# Binder Residues at the RimM Interface

The target is the bacterial ribosome maturation factor RimM, a protein that helps assemble the small ribosomal subunit; the chain used here may be one domain of it. The binder is a nanobody. Every structure and every binding outcome below is computed, and none has been measured in the laboratory.

Target sequence: MAAVPPRPCGPSSRRPPCGPTGGCWSTSSTDVGGERAQWLPAGRIGRPHGLDGSFRVTRPRPELLAKGVTLRVGDREARIERRAGTDQSPILRVAGISTPEQVKESRGTDLLCRRSDAPELPEGKWWPEDLAGLEVRDGELPVGRVRRMVALPSCEVLEVERDGAQDLVVPMVADAIRSIDVDAGHVDVNLRFIGEDGPDGD

Starting nanobody, the first parent sequence: QVQLVESGGGLVQAGGSLRLSCVVSGSIDRLIFLGWYRQAPGKQRELVAAIYASSKADYVDSVKGRFTISKDNAKKTVYLQMNSLKPEDTADYFCNLPYTNGGLGYVWGQGTQVTVSS

The two are predicted to dock like this:
């Protein structure tokens, strides 16, 4: 499908930060085109809230925590029965956890959202899990491999590991990234825009 | 340890101009981009302008045509020229720099106050 269109860097980028936390499933695949993580980290069970088994979510990805979604909670699945709080500090209740004591026993448990249940992202946005491990090139020139996507105060960036060189930081803007093709496993970057194509790299 | 020092703020009448400076010091691999931000009392900090290593600049709509961001690589300084200032531009102005030095980090400056009187 289509290559990724340009996106702005700055305050108009409202994409929530994505955490670097991996789930308990298999990660770090070298074959990014045909294999995707089945589960996206959505947060962890935090402290109890009230008396009905509700809990605060730590490290939340609020777009993955809608009421009615079924999460994997540890080794079982549980539907979200109630969603309250703010996006920055969500409060959930899930099936099978109905007391503060159960919450305390489950504190720190990962909440995972099935990829098929995740909302479709707008054009020009990606899940960080889909970007990690992609091959990075500048046209035909090999550059490295995406280590992760990081949200900075100004914009999202790709951290790119390179053989025999320091990591490269690429702002996720159209002038820096010509295309991202998750299915083909590639990111095409513009080294000249980020100042990496000259002698000694400025 | 990377440091940013802003300067150039002050009191100015509406319609006036100020030039802010952000001096980058310390050991960095390279400048990738730098953002100027502002925070008015009671409001969240917002991006105003950004400049990339290529010298391309991006601006928020409210300052386009009035503000210009630029850099001087030899002095490791990024400037924000603010013209046609309005009272609503009154804020603390900060610069922010993502950098690498063995890993990805970022730093804020201490800020410089701009007050625009009517």
């Amino acid at each position: 499908m289509a290559a990724v269109p340009p996106r702005p860097c700055g305050p108009s980028s409202r994409r929530p930060p994505c955490g670097p936390t991996g789930g308990c499933w298999s990660t770090s695949s070298t074959d990014v085109g045909g294999e995707r993580a089945q589960w996206l980290p959505a947060g962890r069970i935090g402290r109890p809230h009230g008396l009905d088994g509700s809990f605060r979510v730590t490290r939340p990805r609020p777009e993955l925590l809608a009421k009615g979604v079924t999460l994997r909670v540890g080794d079982r699945e549980a539907r979200i029965e109630r969603r309250a709080g703010t996006d920055q500090s969500p409060i959930l209740r899930v099936a099978g956890i109905s007391t503060p004591e159960q919450v305390k026993e489950s504190r720190g448990t990962d909440l995972l959202c099935r990829r098929s249940d995740a909302p479709e992202l707008p054009e020009g946005k990606w899940w960080p899990e889909d970007l990690a491990g992609l091959e990075v090139r500048d046209g035909e020139l090999p550059v490295g491999r995406v280590r992760r996507m990081v949200a900075l105060p100004s914009c999202e960036v790709l951290e790119v590991e390179r053989d025999g060189a320091q990591d490269l930081v690429v702002p996720m803007v159209a002038d820096a990234i010509r295309s991202i093709d998750v299915d083909a496993g590639h990111v095409d970057v513009n080294l000249r825009f980020i100042g990496e194509d000259g002698p000694d790299g400025d | 340890q990377v440091q940013l020092v802003e300067s150039g703020g002050g009191l100015v009448q509406a319609g006036g101009s100020l030039r802010l400076s952000c001096v980058v010091s310390g050991s960095i691999d390279r400048l990738i981009f730098l953002g100027w931000y502002r925070q008015a009392p009671g409001k969240q900090r917002e991006l105003v302008a950004a400049i990339y290593a290529s010298s391309k600049a991006d601006y928020v709509d409210s300052v386009k045509g009035r503000f210009t961001i630029s850099k001087d690589n030899a002095k490791k300084t990024v400037y924000l020229q603010m013209n046609s200032l309005k009272p609503e531009d009154t804020a603390d102005y900060f610069c922010n720099l993502p950098y690498t030095n063995g890993g990805l980090g970022y730093v804020w400056g201490q800020g410089t106050q701009v007050t625009v009187s009517s």

The site on the target combines a greasy strand surface with a more polar edge. Val150, Leu152, Cys155, Val157, Val169 and Pro171 lie on strands, Pro153 and Ser154 on a loop, and Phe193 and Ile194 on a helix. Two acidic target residues, Asp175 and Glu196, sit nearby.

In the starting model, CDR1 of the binder places Phe33 against Cys155, Val157 and Pro171, while Arg30 pairs with Glu196. CDR2 lays Tyr52 on Pro171, Val173 and Phe193, and CDR3 covers Val150, Leu152, Pro153 and Val169. Each variant below is compared with the parent sequence current at that point.

## CDR2 beside the Phe193 helix

Swapped into the parent sequence, the A53G change is predicted to impair binding to the target. Ala53 sits in CDR2, where it only grazes Phe193, Ile194 and Gly195 of the target. The model of the glycine variant is too uncertain for its contacts to be read. One plausible reason for the loss is that glycine makes the loop more flexible. The parent keeps Ala53.

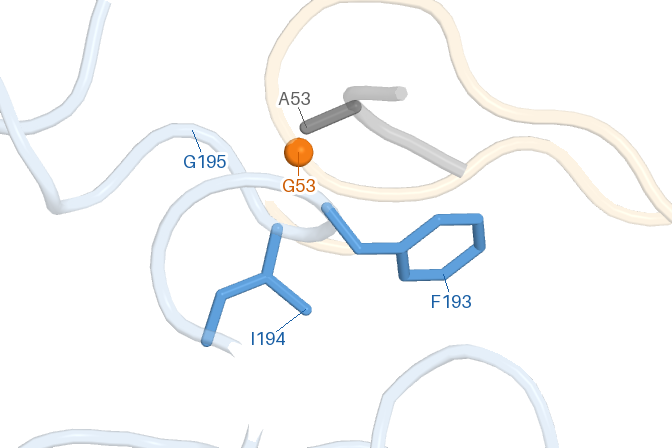
Close-up of A53G near target residues Phe193, Ile194 and Gly195 (blue), with the old side chain in gray and the new one in orange. The close-ups each come from a single predicted structure, whose polar contacts are dashed; the text follows the consensus of the predictions, so the two can differ.

Y52F, when placed in the parent sequence, is predicted to shift binding unfavorably. Tyr52, also in CDR2, rests on Pro171, Val173 and Phe193. Phenylalanine keeps the aromatic ring and loses only the hydroxyl, so a drop is not obvious from the chemistry. No dependable pose emerges to explain it, and Tyr52 stays.

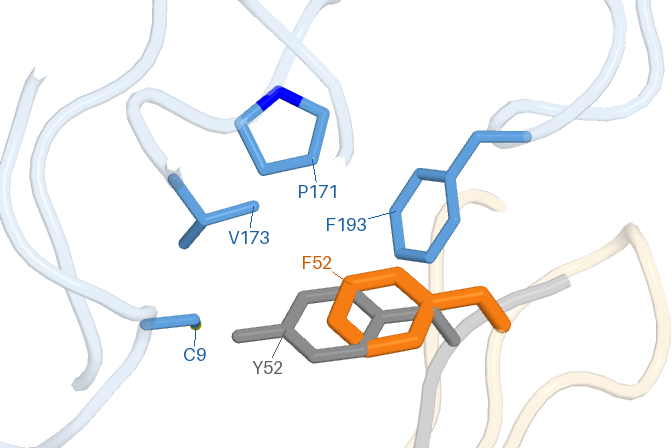
Close-up of Y52F with target residues Cys9, Pro171, Val173 and Phe193.

## CDR3 and CDR1 over the strands

Here's my read on D58Y combined with P98W: probably a loss in predicted affinity. Asp58 in CDR2 has no steady contact with the target, whereas Pro98 in CDR3 packs against Leu152. The variant's pose is unreliable, so its new contacts remain unknown. Tryptophan is much larger than proline and may crowd the surface around Leu152, but the pair does not show which edit is responsible. Neither is carried forward.

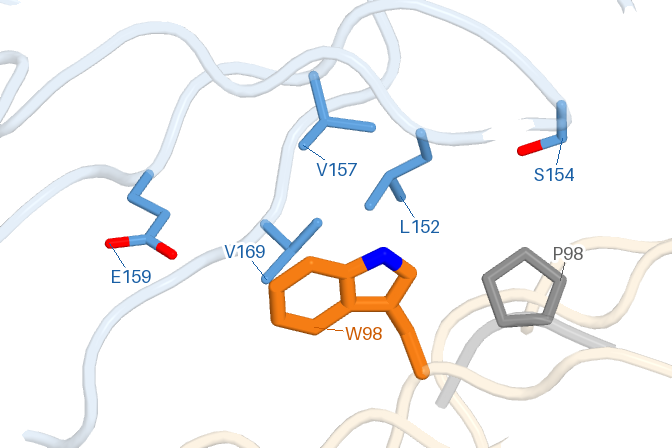
Close-up of P98W with target residues Leu152, Ser154, Val157, Glu159 and Val169.

Summary for F33M: a neutral change, as modelled. Phe33 in CDR1 packs on Cys155, Val157 and Pro171, while Met33 keeps only Cys155. The pose shifts, and the binder's Tyr37 loses its hydrogen bond to the backbone of Pro153. Methionine is still hydrophobic, which may be enough to compensate here. The parent retains Phe33.

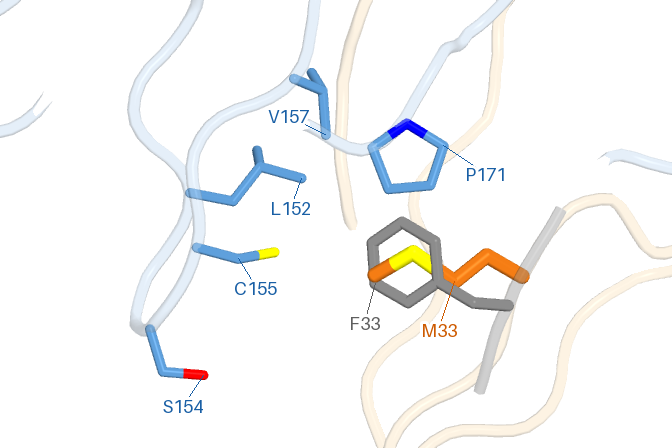
Close-up of F33M with target residues Leu152, Ser154, Cys155, Val157 and Pro171.

Per the modelling, P98I appears to boost binding strongly. Pro98 touches Leu152 alone; Ile98 packs on both Leu152 and Cys155. The pose also moves. Arg30 gains a hydrogen bond to the backbone of Gly195 and Asn96 gains one to Ser154, while Asp29 loses its bond to Gln166, Tyr37 its bond to the Pro153 backbone, and Phe33 its packing on Cys155. A likely contributor is the added hydrophobic contact from isoleucine. P98I enters the parent sequence.

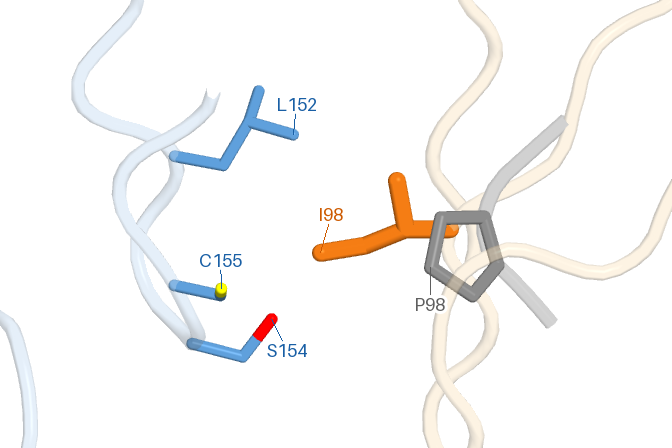
Close-up of P98I with target residues Leu152, Ser154 and Cys155.

## CDR3 around Leu152, Pro153 and Ser154

Swapped into the parent sequence together, I98W and Y106W are predicted to impair binding severely. Ile98 covers Leu152 and Cys155, and its CDR3 neighbor Tyr106 packs on Leu152, Pro153 and Ser154. With both replaced, the modelled pose cannot be trusted. Two bulky tryptophans may be too large for this shared patch, though the separate effects are unknown. Ile98 and Tyr106 remain.

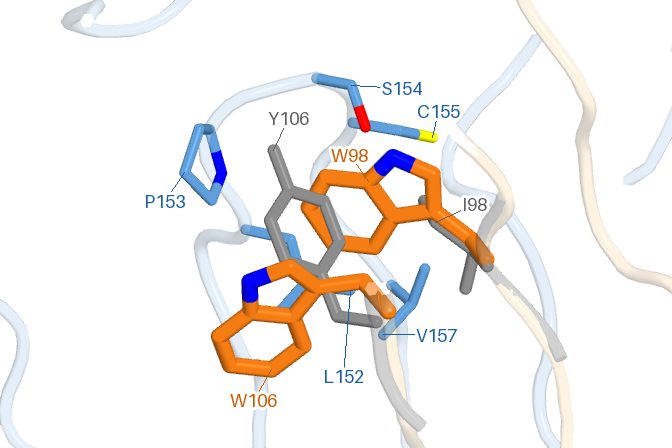
Close-up of I98W and Y106W laid onto the earlier design's pose, with target residues Leu152, Pro153, Ser154, Cys155 and Val157.

D58E and Y106E, when placed in the parent sequence as a pair, are predicted to leave binding about where it was. At position 58 the acid is exchanged for a longer one, and both carry the same charge as nearby Asp175 of the target. At position 106, glutamate gives up the packing on Leu152, keeps Pro153 and forms a hydrogen bond to Ser154. That polar contact may offset the lost packing. The pose shifts somewhat, and the parent is unchanged.

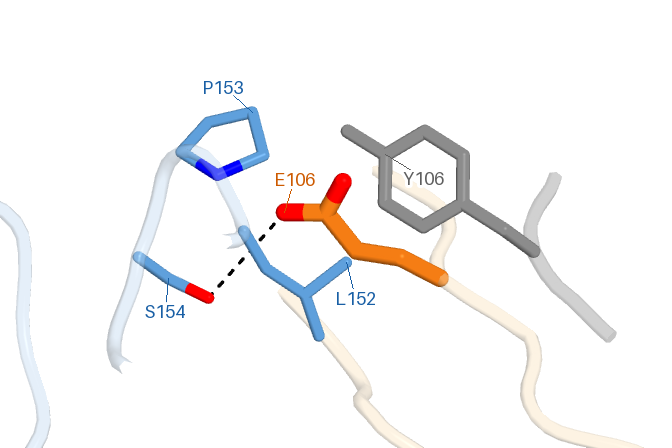
Close-up of Y106E with target residues Leu152, Pro153 and Ser154.

Here's my read on L104M: probably no real difference in predicted affinity. Leu104, in CDR3, packs on Val150, Leu152, Val157 and Val169, and Met104 reaches the same four residues after a shift in pose. Both side chains are hydrophobic and similar in size, which fits the result. Leu104 stays.

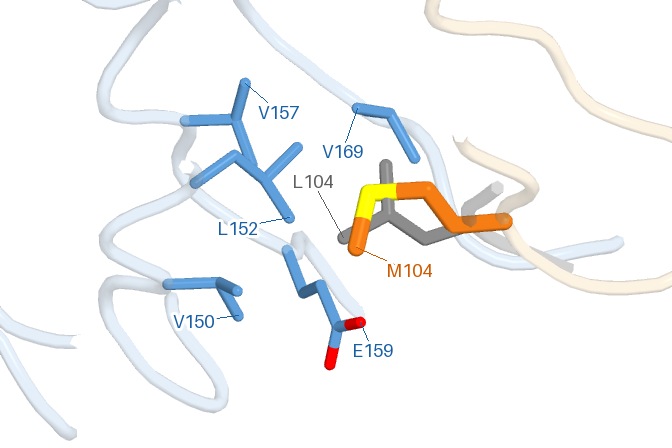
Close-up of L104M with target residues Val150, Leu152, Val157, Glu159 and Val169.

## CDR1 facing the strand surface

Summary for I32F with Y59T: a large setback, by prediction. Ile32 in CDR1 packs on Val169 and Pro171, while Tyr59 in CDR2 makes no steady contact with the target. The variant yields no trustworthy pose. The bulkier phenylalanine may fit poorly against Val169 and Pro171, but Y59T could also contribute. Both original residues are kept.

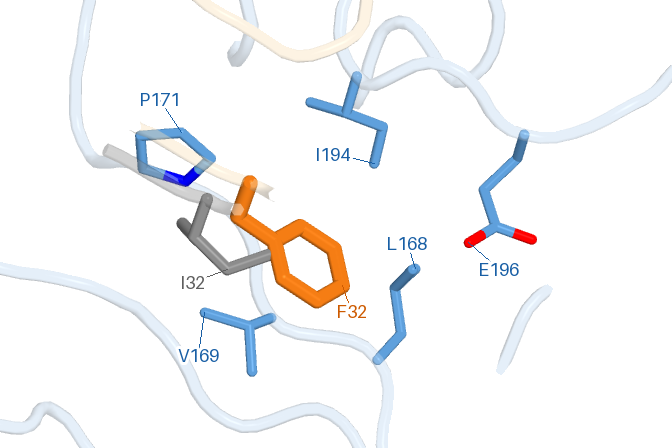
Close-up of I32F with target residues Leu168, Val169, Pro171, Ile194 and Glu196.

Per the modelling, F33L appears to boost binding. Since the pose moved with Ile98, Phe33 has made only slight contact with Ser154; Leu33 makes equally slight contact with Cys155. Elsewhere, Ser54 loses its packing on Phe193 and Lys56 its salt bridge with Asp175. The listed contacts therefore do not account for the gain. Leucine's smaller size may ease the fit, but that is only a guess. F33L joins P98I in the parent sequence.

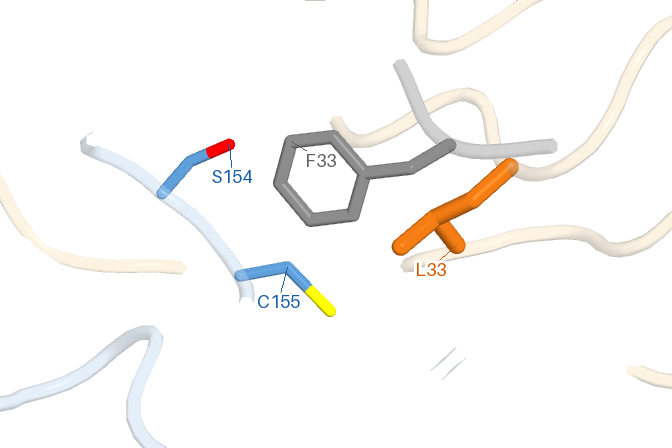
Close-up of F33L with target residues Ser154 and Cys155.

## CDR2 position 52 against Pro171, Val173 and Phe193

Swapped into this updated parent, the Y52F change is predicted not to alter binding. Both Tyr52 and Phe52 pack on Pro171, Val173 and Phe193, despite a shift in pose. The retained aromatic ring probably matters more here than the hydroxyl. The same edit was predicted to hurt the starting design, so its effect depends on the surrounding sequence. Tyr52 is retained.

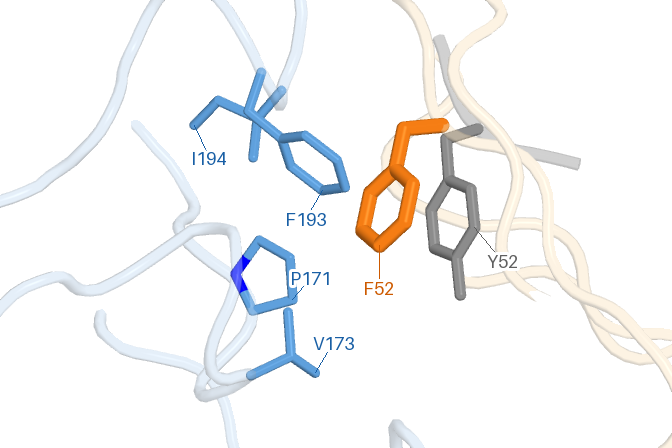
Close-up of Y52F with target residues Pro171, Val173, Phe193 and Ile194.

Y52N, when placed in the parent sequence, is predicted to shift binding very unfavorably. Asn52 still packs on Phe193 and gains a hydrogen bond to its backbone, but contact with Pro171 and Val173 disappears. Ser54 also loses its own hydrogen bond to the Phe193 backbone. A small polar side chain probably cannot replace the broad hydrophobic contact of tyrosine. The parent stands.

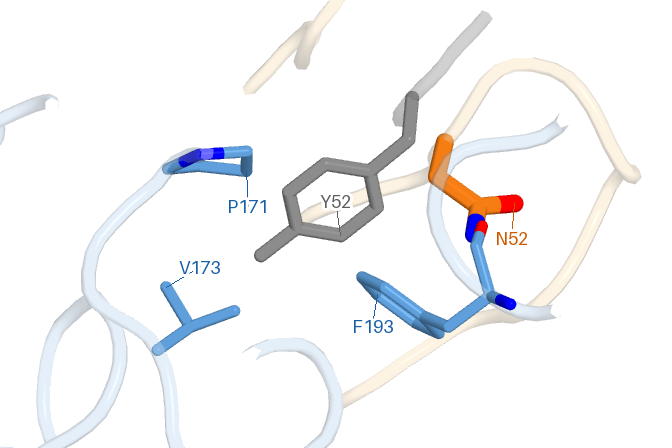
Close-up of Y52N with target residues Pro171, Val173 and Phe193.

Here's my read on Y52D joined with D58K: probably a large loss in predicted affinity. Tyr52 has the same three partners as before, and Asp58 lies near the like-charged Asp175. The new pose is too uncertain to show what Asp52 or Lys58 touches. A charged aspartate is likely a poor match for the hydrophobic surface beneath position 52, though the pair leaves the effect of D58K unresolved. Neither edit is kept.

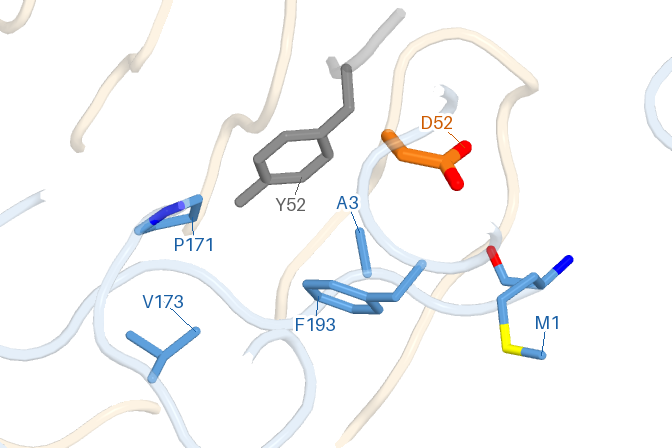
Close-up of Y52D with target residues Met1, Ala3, Pro171, Val173 and Phe193.

## The polar edge: positions 30, 56 and 106

Summary for R30I with Y106L: a large setback, as predicted. Arg30 pairs with Glu196 and hydrogen-bonds to the backbone of Gly195; Ile30 merely brushes Glu196. Leu106 keeps the packing on Leu152 and Pro153 but loses the hydrogen bonds Tyr106 makes to Ser154, and Asn96 loses its bond there too. Lys56 regains its salt bridge with Asp175, evidently without compensating. The lost polar contacts probably explain much of the drop, but not which edit costs more. Arg30 and Tyr106 stay.

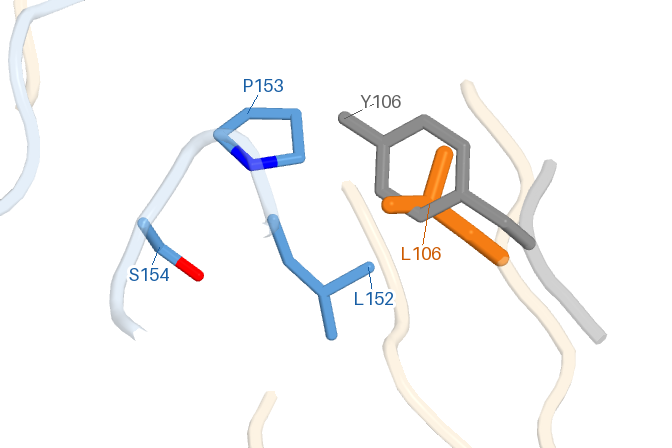
Close-up of Y106L with target residues Leu152, Pro153 and Ser154.

Per the modelling, K56N together with Y106E appears to boost binding. Lys56 packs on Phe193; Asn56 keeps that packing and adds a hydrogen bond to the Phe193 backbone. Glu106 gives up Leu152 but keeps Pro153 and the hydrogen bonds to Ser154 and its backbone. In the shifted pose, Tyr52 and Ser54 also pack on Ile194. The extra contacts around the helix may help, but the pair cannot be split into separate contributions. Both edits enter the parent sequence.

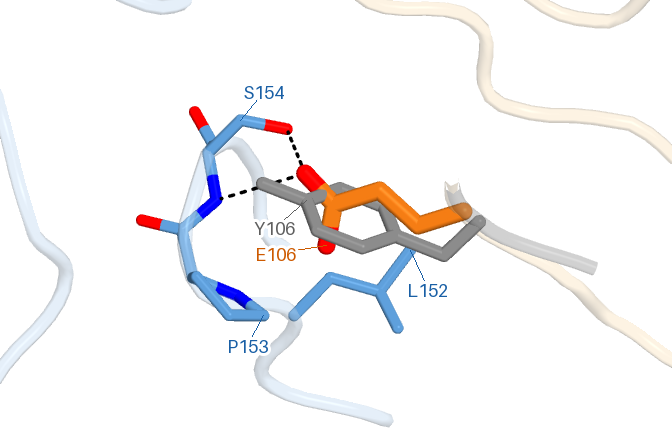
Close-up of Y106E, with the old binder laid onto the new pose and target residues Leu152, Pro153 and Ser154 drawn.

Swapped into the parent sequence together, Y52H and N56T are predicted to impair binding. Tyr52 packs on Pro171, Val173, Phe193 and Ile194, but His52 retains only Phe193. Thr56 still packs on Phe193 without the hydrogen bond that Asn56 makes to its backbone. Arg30 gains packing on Glu196, which does not rescue the variant. The reduced hydrophobic contact at position 52 is a likely factor, though N56T may share the blame. The parent remains as it was.

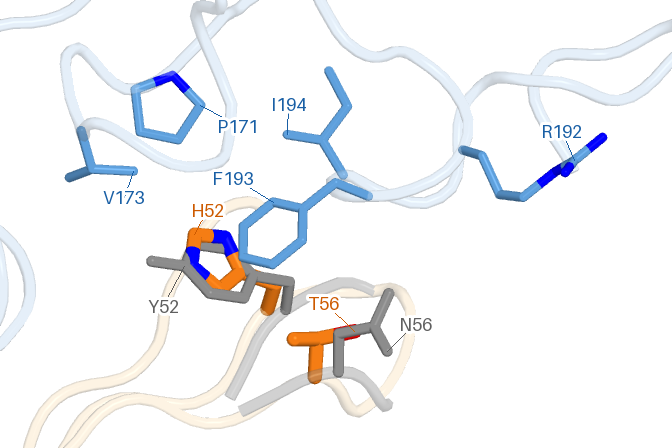
Close-up of Y52H and N56T with target residues Pro171, Val173, Arg192, Phe193 and Ile194.

## The assembled interface

The overall best design carries F33L, K56N, P98I and Y106E, and is predicted to bind far better than the starting nanobody. Its modelled interface is only moderately certain.

Final nanobody: QVQLVESGGGLVQAGGSLRLSCVVSGSIDRLILLGWYRQAPGKQRELVAAIYASSNADYVDSVKGRFTISKDNAKKTVYLQMNSLKPEDTADYFCNLIYTNGGLGEVWGQGTQVTVSS

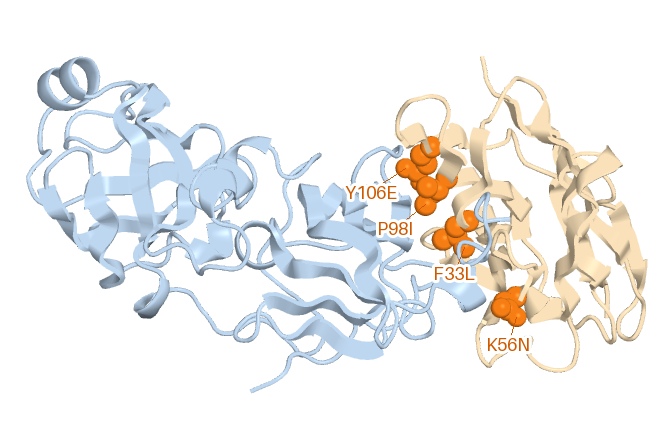
The whole final complex, with the target in pale blue, the binder in pale orange and the side chains that differ from the start as orange spheres.

## What this target wants from a binder

The predictions favor a hydrophobic center bordered by specific polar contacts. Position 98 is best filled by isoleucine, which covers Leu152 and Cys155; tryptophan there appears only in losing pairs. Position 104 accepts leucine or methionine against the valine-rich strands. Position 33 favors leucine, although its contacts do not say why, and Ile32 is best left in place, with some doubt because its replacement came with another edit.

Position 52 needs a broad aromatic side chain over Pro171, Val173 and Phe193. Tyrosine is the safest choice, phenylalanine depends on context, and asparagine is clearly disfavored. Aspartate and histidine also fare poorly, but only in pairs. Nearby, Ala53 is better kept than changed to glycine.

At the polar edge, arginine at position 30 suits Glu196 and the neighboring backbone. Position 106 benefits from a side chain that can hydrogen-bond to Ser154, such as tyrosine or glutamate, while asparagine at position 56 suits the Phe193 backbone. These three lessons rest on combined edits and deserve separate tests. The main things to avoid are small or charged residues at position 52, tryptophan at position 98, and the loss of polar partners for Ser154 and Glu196.